# Antibody Fv against a clostridial acyl carrier protein

The starting design was an antibody Fv that sat across a largely helical, acidic face of an acyl carrier protein from Clostridia. All structures and binding outcomes here were computed predictions, not assay results.

Target: MVLEKVKHILAEQFDVEEDNITAEMSIADDLGADSLDVVDLLMSIEDEFEIEVPDGEVDNIKTVGDLVNYIEEHM

Starting design: VH: QVQLVQSGAEVKKPGASVKVSCKGSGYDFDKYSHHWVRQAPGQRLEWIGEINLYFDKTRYNQKFKGRVTLTVDISASTAYMELSSLRSEDTAVYYCARLSYKTRALDIWGQGTLVTVSS VL: DVVMTQSPLSLPVTPGEPASISCRSSQSPVIPRRQRLLNWYLQKPGQSPQLLIYGISNRLSGVPDRFSGSGSGTDFTLKISRVEAEDVGVYYCMQYLQGPYTFGQGTKVEIK

Here is the predicted structure of the unmutated complex.
Amino acid sequence: MVLEKVKHILAEQFDVEEDNITAEMSIADDLGADSLDVVDLLMSIEDEFEIEVPDGEVDNIKTVGDLVNYIEEHM
Amino acid sequence: QVQLVQSGAEVKKPGASVKVSCKGSGYDFDKYSHHWVRQAPGQRLEWIGEINLYFDKTRYNQKFKGRVTLTVDISASTAYMELSSLRSEDTAVYYCARLSYKTRALDIWGQGTLVTVSS
Amino acid sequence: DVVMTQSPLSLPVTPGEPASISCRSSQSPVIPRRQRLLNWYLQKPGQSPQLLIYGISNRLSGVPDRFSGSGSGTDFTLKISRVEAEDVGVYYCMQYLQGPYTFGQGTKVEIK
């Protein structure tokens, strides 16, 4: 459930097919996100899931799966 | 093509309610956040609230506390805004708009619905 | 509530001349990255608002490059390098920094 919602946001932000996104994919390397893309992504996540991602946690979120796990732990 | 089409103008008396519809086409309607914004004559745009059933999110401007209800009929790809206990100050054009995940801004707007509240 | 203050409120411009519109927020967001949720809309006469600039400075696809946005902190600016007849209307800044989301008063740009 959370994974599918995250894939929807990622697909829209990075213009990729939702079905091609996997939990193992690196946000930087596989999706091509730069630091600004990550900032924009986190703002979408915070707004839609109604959570906060502190600056100290950003470096711990490297894969799609890391992001999903963070959301599940804090929603 | 992506668009939002709203229901027609309404004339209401004080104390009544109004329900404005906003039908979307060209995208997966139930997966986006839809916002409602109004503009009274000569006034700035004013945010009313937002709804996104896919993320189980509904948020209201506290100014409208208890008077506004946002809903979505997924099967009809239609969002609704119901405003109750109408006052003359509620006379305005009411817009629906879609939030884009790419821009985090309201990228598609309906044509607007004039609601006139007069005694 | 975050109050957005625009200046000027009325801006008559000679065609071909530059225009500059200021937008100031009454407070900075608690999370500094959220200042990026500052957008600009144009409402042409008789039309719905349309998005021009998102994320302070990014032009929506199809928006001419004579439009540019800038700013940081609480101070933001929309510039039109050479105003054309189709640019007339009311320009609004909008903050999505924190709820409730709010708009500036609008700046009416018109040809003199």
């Amino acid at each position: 459930m959370v994974l599918e919602k995250v894939k929807h946001i990622l697909a829209e932000q990075f213009d990729v097919e939702e079905d091609n996104i996997t939990a193992e994919m690196s946000i930087a390397d596989d999706l091509g996100a730069d630091s600004l893309d990550v900032v924009d992504l986190l703002m979408s996540i915070e707004d839609e899931f109604e959570i906060e991602v502190p600056d100290g946690e950003v470096d711990n979120i490297k894969t799609v799966g890391d992001l999903v796990n963070y959301i599940e732990e804090h929603m | 093509q992506v668009q939002l089409v709203q229901s027609g103008a309404e004339v209401k008396k004080p104390g009544a309610s109004v329900k404005v519809s906003c039908k979307g086409s060209g995208y997966d309607f139930d997966k986006y956040s839809h916002h409602w914004v109004r503009q009274a004559p000569g006034q700035r745009l004013e945010w009313i609230g937002e709804i996104n059933l896919y993320f189980d999110k509904t948020r209201y401007n506290q100014k409208f506390k208890g008077r506004v209800t946002l809903t979505v009929d997924i099967s009809a790809s239609t969002a609704y805004m119901e405003l109750s206990s109408l006052r003359s100050e509620d006379t305005a054009v009411y817009y629906c708009a879609r939030l884009s995940y790419k821009t985090r801004a309201l990228d598609i707007w309906g044509q607007g619905t004039l609601v006139t509240v007069s005694s | 509530d975050v109050v957005m203050t625009q200046s000027p409120l009325s801006l008559p411009v000679t065609p071909g001349e530059p225009a500059s519109i200021s937008c100031r927020s009454s407070q900075s967001p608690v999370i500094p990255r959220r200042q990026r949720l500052l957008n600009w809309y144009l409402q042409k006469p008789g039309q719905s608002p349309q998005l021009l600039i998102y994320g302070i400075s990014n032009r929506l696809s199809g928006v001419p490059d004579r439009f540019s946005g800038s700013g940081s902190g609480t101070d933001f600016t929309l510039k039109i390098s050479r105003v054309e007849a189709e640019d007339v209307g009311v320009y609004y800044c909008m903050q999505y920094l924190q709820g409730p989301y709010t708009f500036g008063q609008g700046t009416k740009v018109e040809i003199k």

Numbering runs sequentially along each chain. Binder residues are marked heavy or light, and unmarked residues are the target's.

Heavy Tyr54, Phe55 and Tyr101 covered the patch around target Lys5, His8 and Ile9, while CDR-L1 arginines paired with the target's carboxylates. Each mutant was built on the template, meaning the best design so far.

1. Heavy Asn52→Gln + heavy Phe55→Trp + heavy Arg104→Tyr + light Arg36→Tyr. The asparagine had grazed Glu48, the phenylalanine had rested on Lys5, Ile9, Glu48 and Phe49, and the arginines had paired with Asp47, Glu48 and Asp40. The mutant was a far weaker predicted hit than the template. No reliable pose emerged, perhaps reflecting crowding and lost salt bridges.

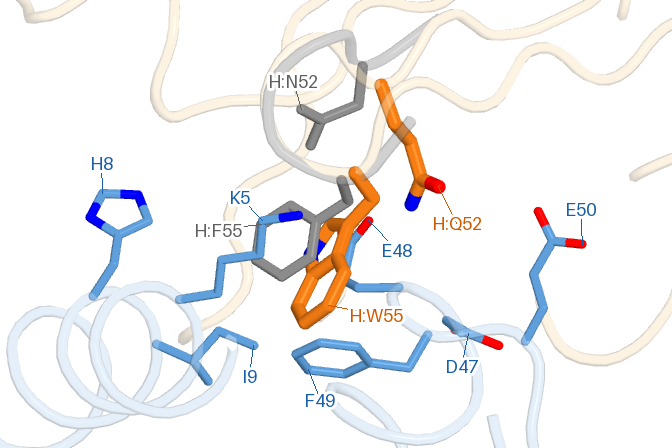
Heavy Phe55→Trp + heavy Asn52→Gln overlaid near Lys5, Glu48 and Phe49, with old side chains gray, new ones orange and target residues blue. In every panel, a dashed line is a polar contact in that particular model; some don't hold up in repeat predictions, and the text doesn't count them.

2. Heavy Tyr32→Ser + heavy Phe55→Asp + heavy Lys102→Glu. The tyrosine had touched His8 and Glu12, the phenylalanine the Ile9 patch, and the lysine Asp15. These edits decreased predicted affinity. The binder shifted, leaving heavy Asp55 near Ala28 and heavy Glu102 beside target Asp55. Added negative charge probably suited this acidic surface poorly.

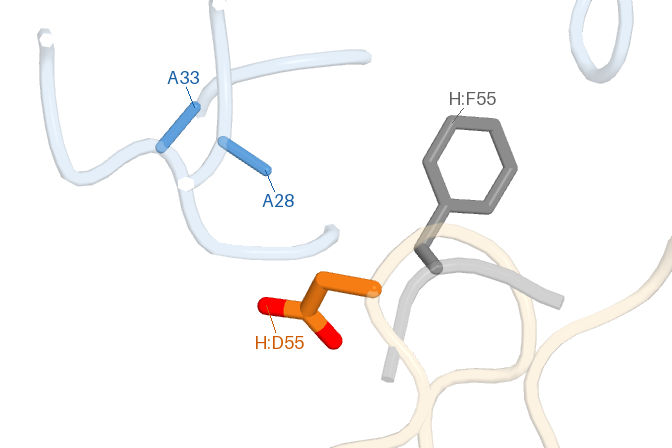
Heavy Phe55→Asp overlaid near Ala28 and Ala33.

3. Heavy Tyr54→His + heavy Phe55→Lys + light Arg33→Phe + light Arg34→His. Both original rings had lain against Lys5, and the arginines had paired with Glu46, Asp47 and Asp55. The binder was predicted to attach far less firmly. It could not be placed with confidence, plausibly because aromatic packing and charge pairing were disrupted together.

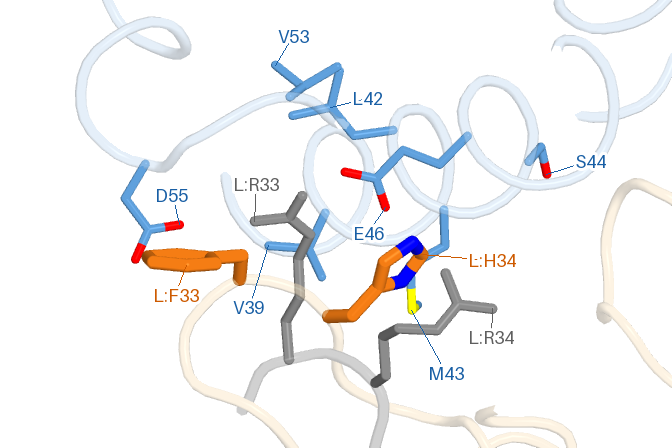
Light Arg33→Phe + light Arg34→His overlaid near Met43, Glu46 and Asp55.

4. Heavy Tyr32→Ser + heavy Phe55→Leu + heavy Arg59→Tyr + light Arg34→Phe. The original rings had covered His8 and Ile9, heavy Arg59 had skimmed Asp47 and Glu50, and light Arg34 had bridged Glu46 and Asp47. Expected affinity fell. In a different pose, heavy Leu55 and heavy Tyr59 met Asp34, and light Phe34 met Asp40. This packing apparently could not make up for the original contacts.

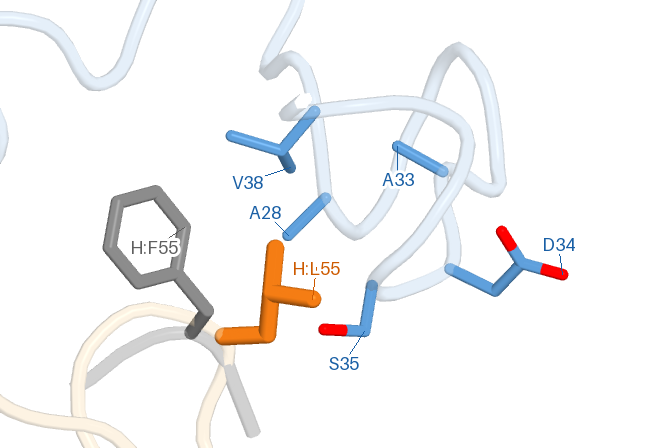
Heavy Phe55→Leu overlaid near Ala28, Asp34, Ser35 and Val38.

5. Heavy Asp30→Tyr. This CDR-H1 aspartate had made no lasting target contact. The prediction classed the mutant as affinity-enhancing, and it became the template. The tyrosine made no lasting contact either, but neighboring heavy Lys31 gained a salt bridge to Glu18. Removing a negative charge near an acidic target may have helped.

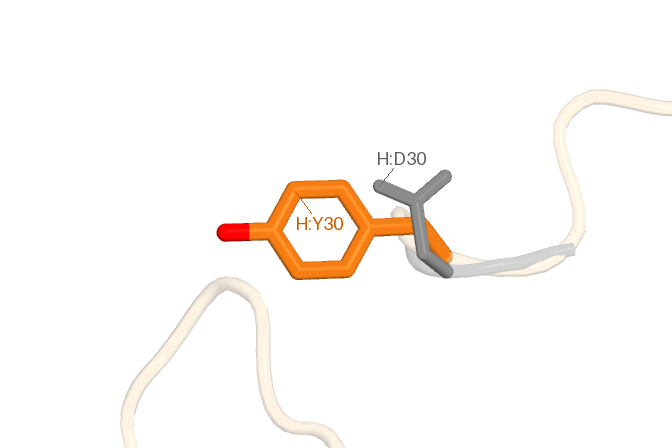
Heavy Asp30→Tyr, with no target residue close enough to draw.

6. Heavy Ser100→Thr. The serine, in CDR-H3, had lacked a steady partner. The mutant was a comparable predicted hit to the template and was not kept. The threonine lay against Glu12, and heavy Tyr101 gained a hydrogen bond to Glu48 but left His8, while heavy Asn52 lost its bond to Glu48. Gains and losses seemingly cancelled.

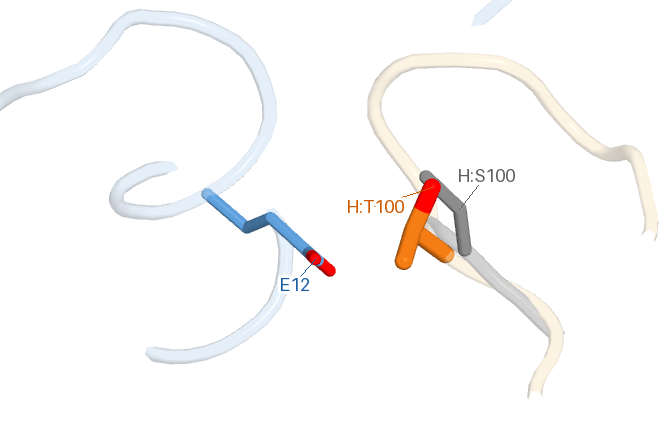
Heavy Ser100→Thr beside Glu12.

7. Heavy Lys102→Gly + heavy Arg104→Asn + heavy Asp107→Gln. In CDR-H3, the lysine had paired with Asp15, the arginine had engaged Ser44, Asp47 and Glu48, and the aspartate had held no target partner. Introducing these edits greatly increased predicted affinity, and the mutant became the template. Heavy Asn104 hydrogen-bonded to Ser44 and the Asp40 backbone, heavy Gly102 grazed Gln13, heavy Phe55 reached His8, and heavy Lys57 paired with Asp47. Smaller residues may have seated the loop better despite lost salt bridges, though no single edit could be credited.

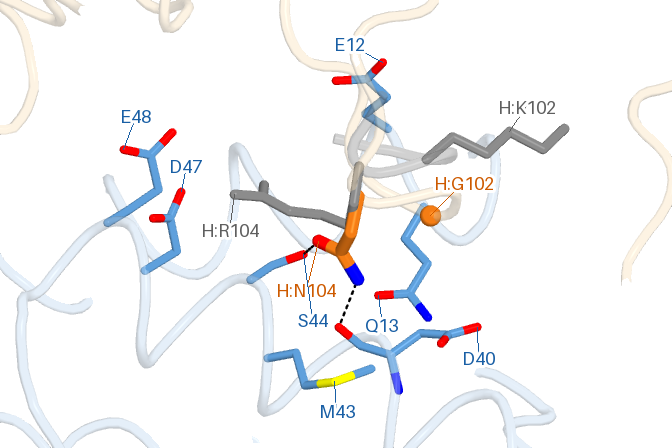
Heavy Arg104→Asn + heavy Lys102→Gly near Gln13, Asp40 and Ser44.

8. Light Pro100→Ile. The CDR-L3 proline had made no persistent contact. The binder was predicted to attach about as firmly, and the template stayed. The isoleucine also found no partner, which probably explained the indifference.

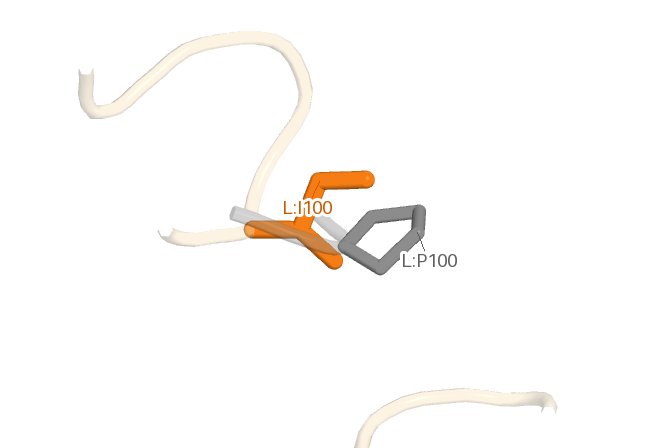
Light Pro100→Ile, with no target residue close enough to draw.

9. Heavy Lys31→Arg + heavy Asn104→Tyr + light Arg33→Ala + light Tyr96→Trp. The lysine had touched His8, the asparagine Asp40 and Ser44, and the tyrosine Asp47. The arginine had held Val39, Glu46, Asp55 and the Val53 backbone. Affinity was expected to decrease. Heavy Arg31 reached Glu18 and both new rings bonded to Asp47, but light Ala33 only brushed Val39 and Met43. Losing the arginine's network and the asparagine's bonds may have outweighed the gains.

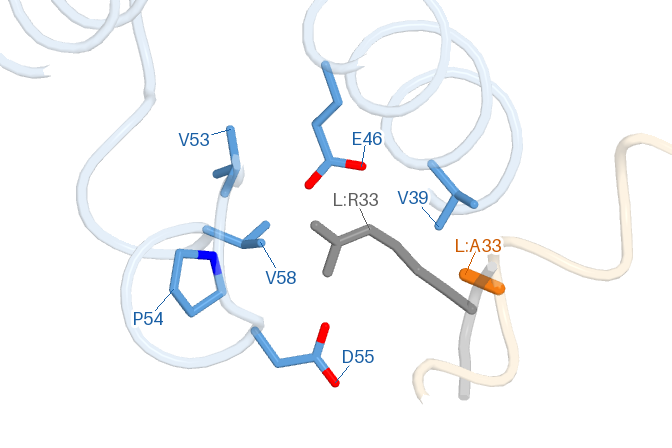
Light Arg33→Ala near Val39, Glu46, Val53 and Asp55.

10. Heavy Phe55→Gln + light Ile31→Arg + light Arg36→Leu. The phenylalanine had covered the Ile9 patch, the isoleucine had touched Glu52, and the arginine had skimmed Leu36 and Asp40. The mutant was computed to be strongly affinity-reducing. No dependable pose remained, possibly because glutamine could not replace the ring's packing.

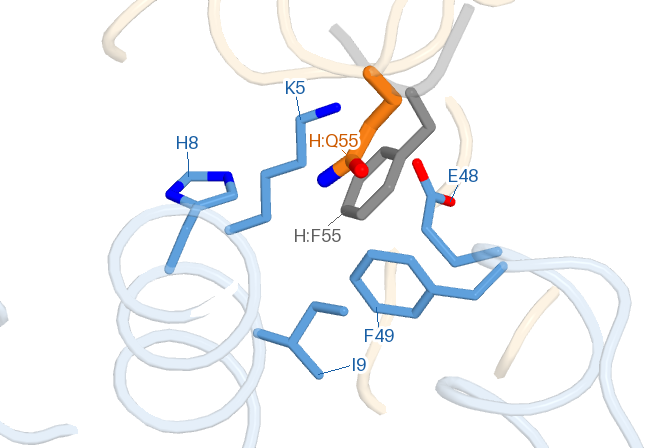
Heavy Phe55→Gln near Lys5, His8, Ile9, Glu48 and Phe49.

11. Heavy Tyr32→Gln + heavy Lys57→Tyr + light Arg33→Ser + light Arg34→Ser. The original tyrosine had leaned on His8 and Glu12, while the basic residues had paired with Glu46, Asp47, Glu48 and Asp55. This was a far weaker predicted hit than the template. Its placement was uncertain even with heavy Phe55 intact, suggesting that the salt bridges mattered too.

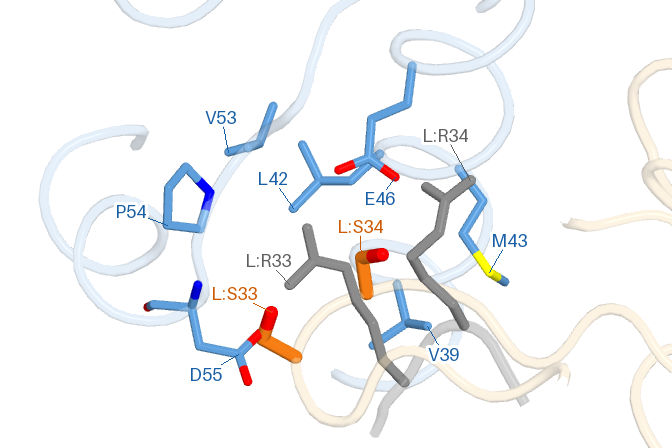
Light Arg33→Ser + light Arg34→Ser overlaid near Glu46 and Asp55.

12. Heavy Tyr54→His + heavy Phe55→Leu + heavy Arg98→Leu + heavy Asn104→Ser. The rings had covered Lys5 and His8, the arginine had paired with Glu12, and the asparagine had bonded to Asp40 and Ser44. The edits sharply decreased modelled affinity. The binder moved, putting heavy His54 on Asp59 and heavy Leu55 on Ala28, Asp34 and Val38. Several anchors had probably gone at once.

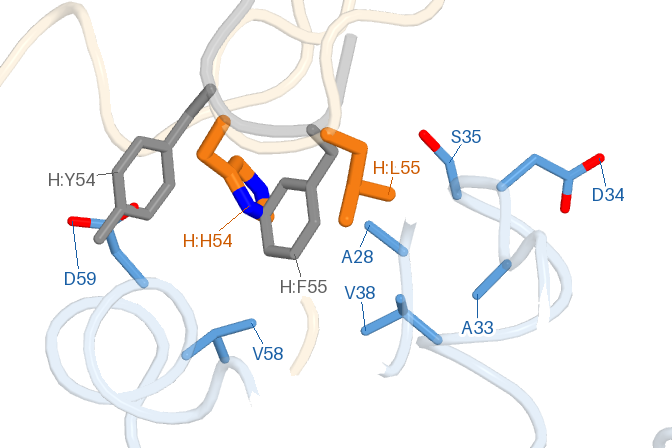
Heavy Phe55→Leu + heavy Tyr54→His overlaid near Ala28, Asp34, Val38 and Asp59.

13. Heavy Phe55→Tyr + heavy Gly102→Pro + light Arg36→Tyr. The phenylalanine had sat against Ile9 and Phe49, and the other two had grazed Asp40. The binder was predicted to attach far less firmly. No convincing pose was found. The added hydroxyl or a stiffened CDR-H3 could have interfered, but the effects were not separated.

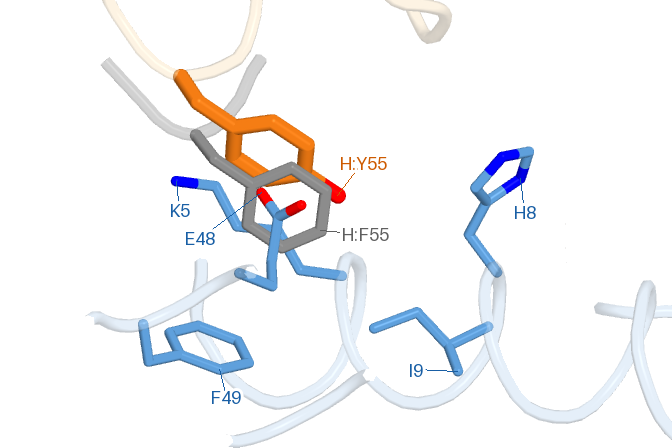
Heavy Phe55→Tyr near Ile9, Glu48 and Phe49.

14. Heavy Ser100→Thr + light Val30→Pro + light Tyr96→Gln + light Pro100→Ile. The serine had brushed Glu12, the tyrosine had packed against and bonded to Asp47, and the others had lacked steady contacts. Expected affinity rose, and the mutant became the template. Light Gln96 kept the Asp47 bond, light Arg34 gained Met43, and light Ile31 left Glu52. Both position-100 edits had been neutral alone, hinting at the other two, but the contacts did not clearly explain the gain.

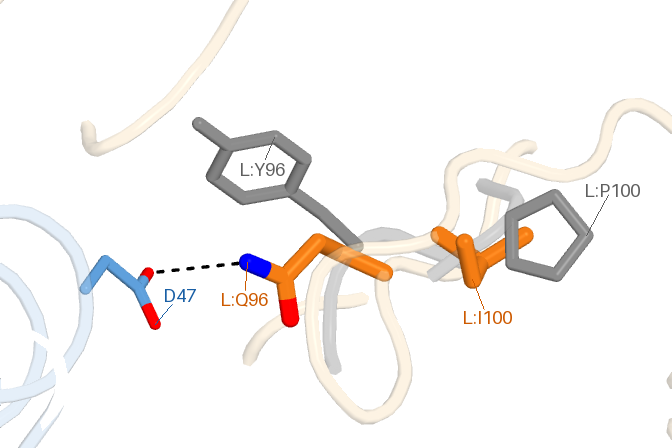
Light Tyr96→Gln + light Pro100→Ile, shown with Asp47.

15. Heavy Lys57→Ala + heavy Tyr101→His + light Arg34→Trp. The lysine had paired with Glu48, the tyrosine had spanned His8, Ile9, Glu12 and Glu48, and the arginine had bridged Glu46 and Asp47. The prediction classed the mutant as affinity-reducing. The histidine kept most contacts except His8, and the tryptophan bonded to Glu46, so the lost salt bridges were a likely cost.

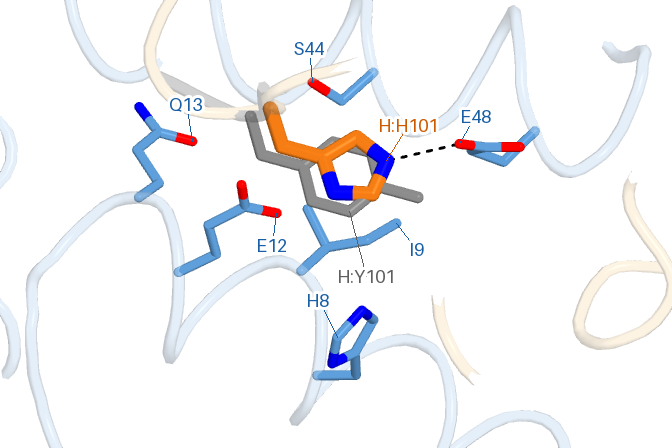
Heavy Tyr101→His near His8, Ile9, Glu12 and Glu48.

The best design was mutant 14, which also carried the edits of mutants 5 and 7. It had a confidently modelled interface and was predicted to bind far better than the start.

Final design: VH: QVQLVQSGAEVKKPGASVKVSCKGSGYDFYKYSHHWVRQAPGQRLEWIGEINLYFDKTRYNQKFKGRVTLTVDISASTAYMELSSLRSEDTAVYYCARLTYGTNALQIWGQGTLVTVSS VL: DVVMTQSPLSLPVTPGEPASISCRSSQSPPIPRRQRLLNWYLQKPGQSPQLLIYGISNRLSGVPDRFSGSGSGTDFTLKISRVEAEDVGVYYCMQQLQGIYTFGQGTKVEIK

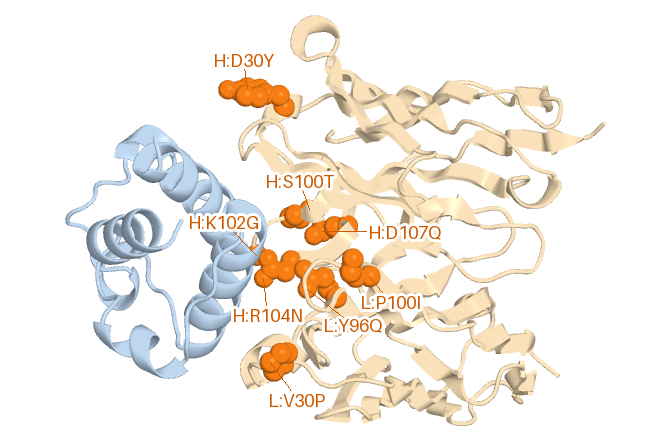
The final complex, with the target pale blue, the binder pale orange and side chains differing from the start as orange spheres.

Overall, the predictions favored aromatic rings at heavy 32, 54, 55 and 101 over target Lys5, His8, Ile9 and Glu12. They favored basic side chains at heavy 57, 59 and 98 and light 33, 34 and 36 against the surrounding carboxylates. Compact residues suited CDR-H3, with glycine at heavy 102 and a hydrogen-bonding asparagine at heavy 104, so more positive charge was not always better. The predictions argued against adding acidic residues, stripping the CDR-L1 arginines or replacing heavy Phe55. Every mutant lacking that phenylalanine lost or changed its pose, although it was never edited alone.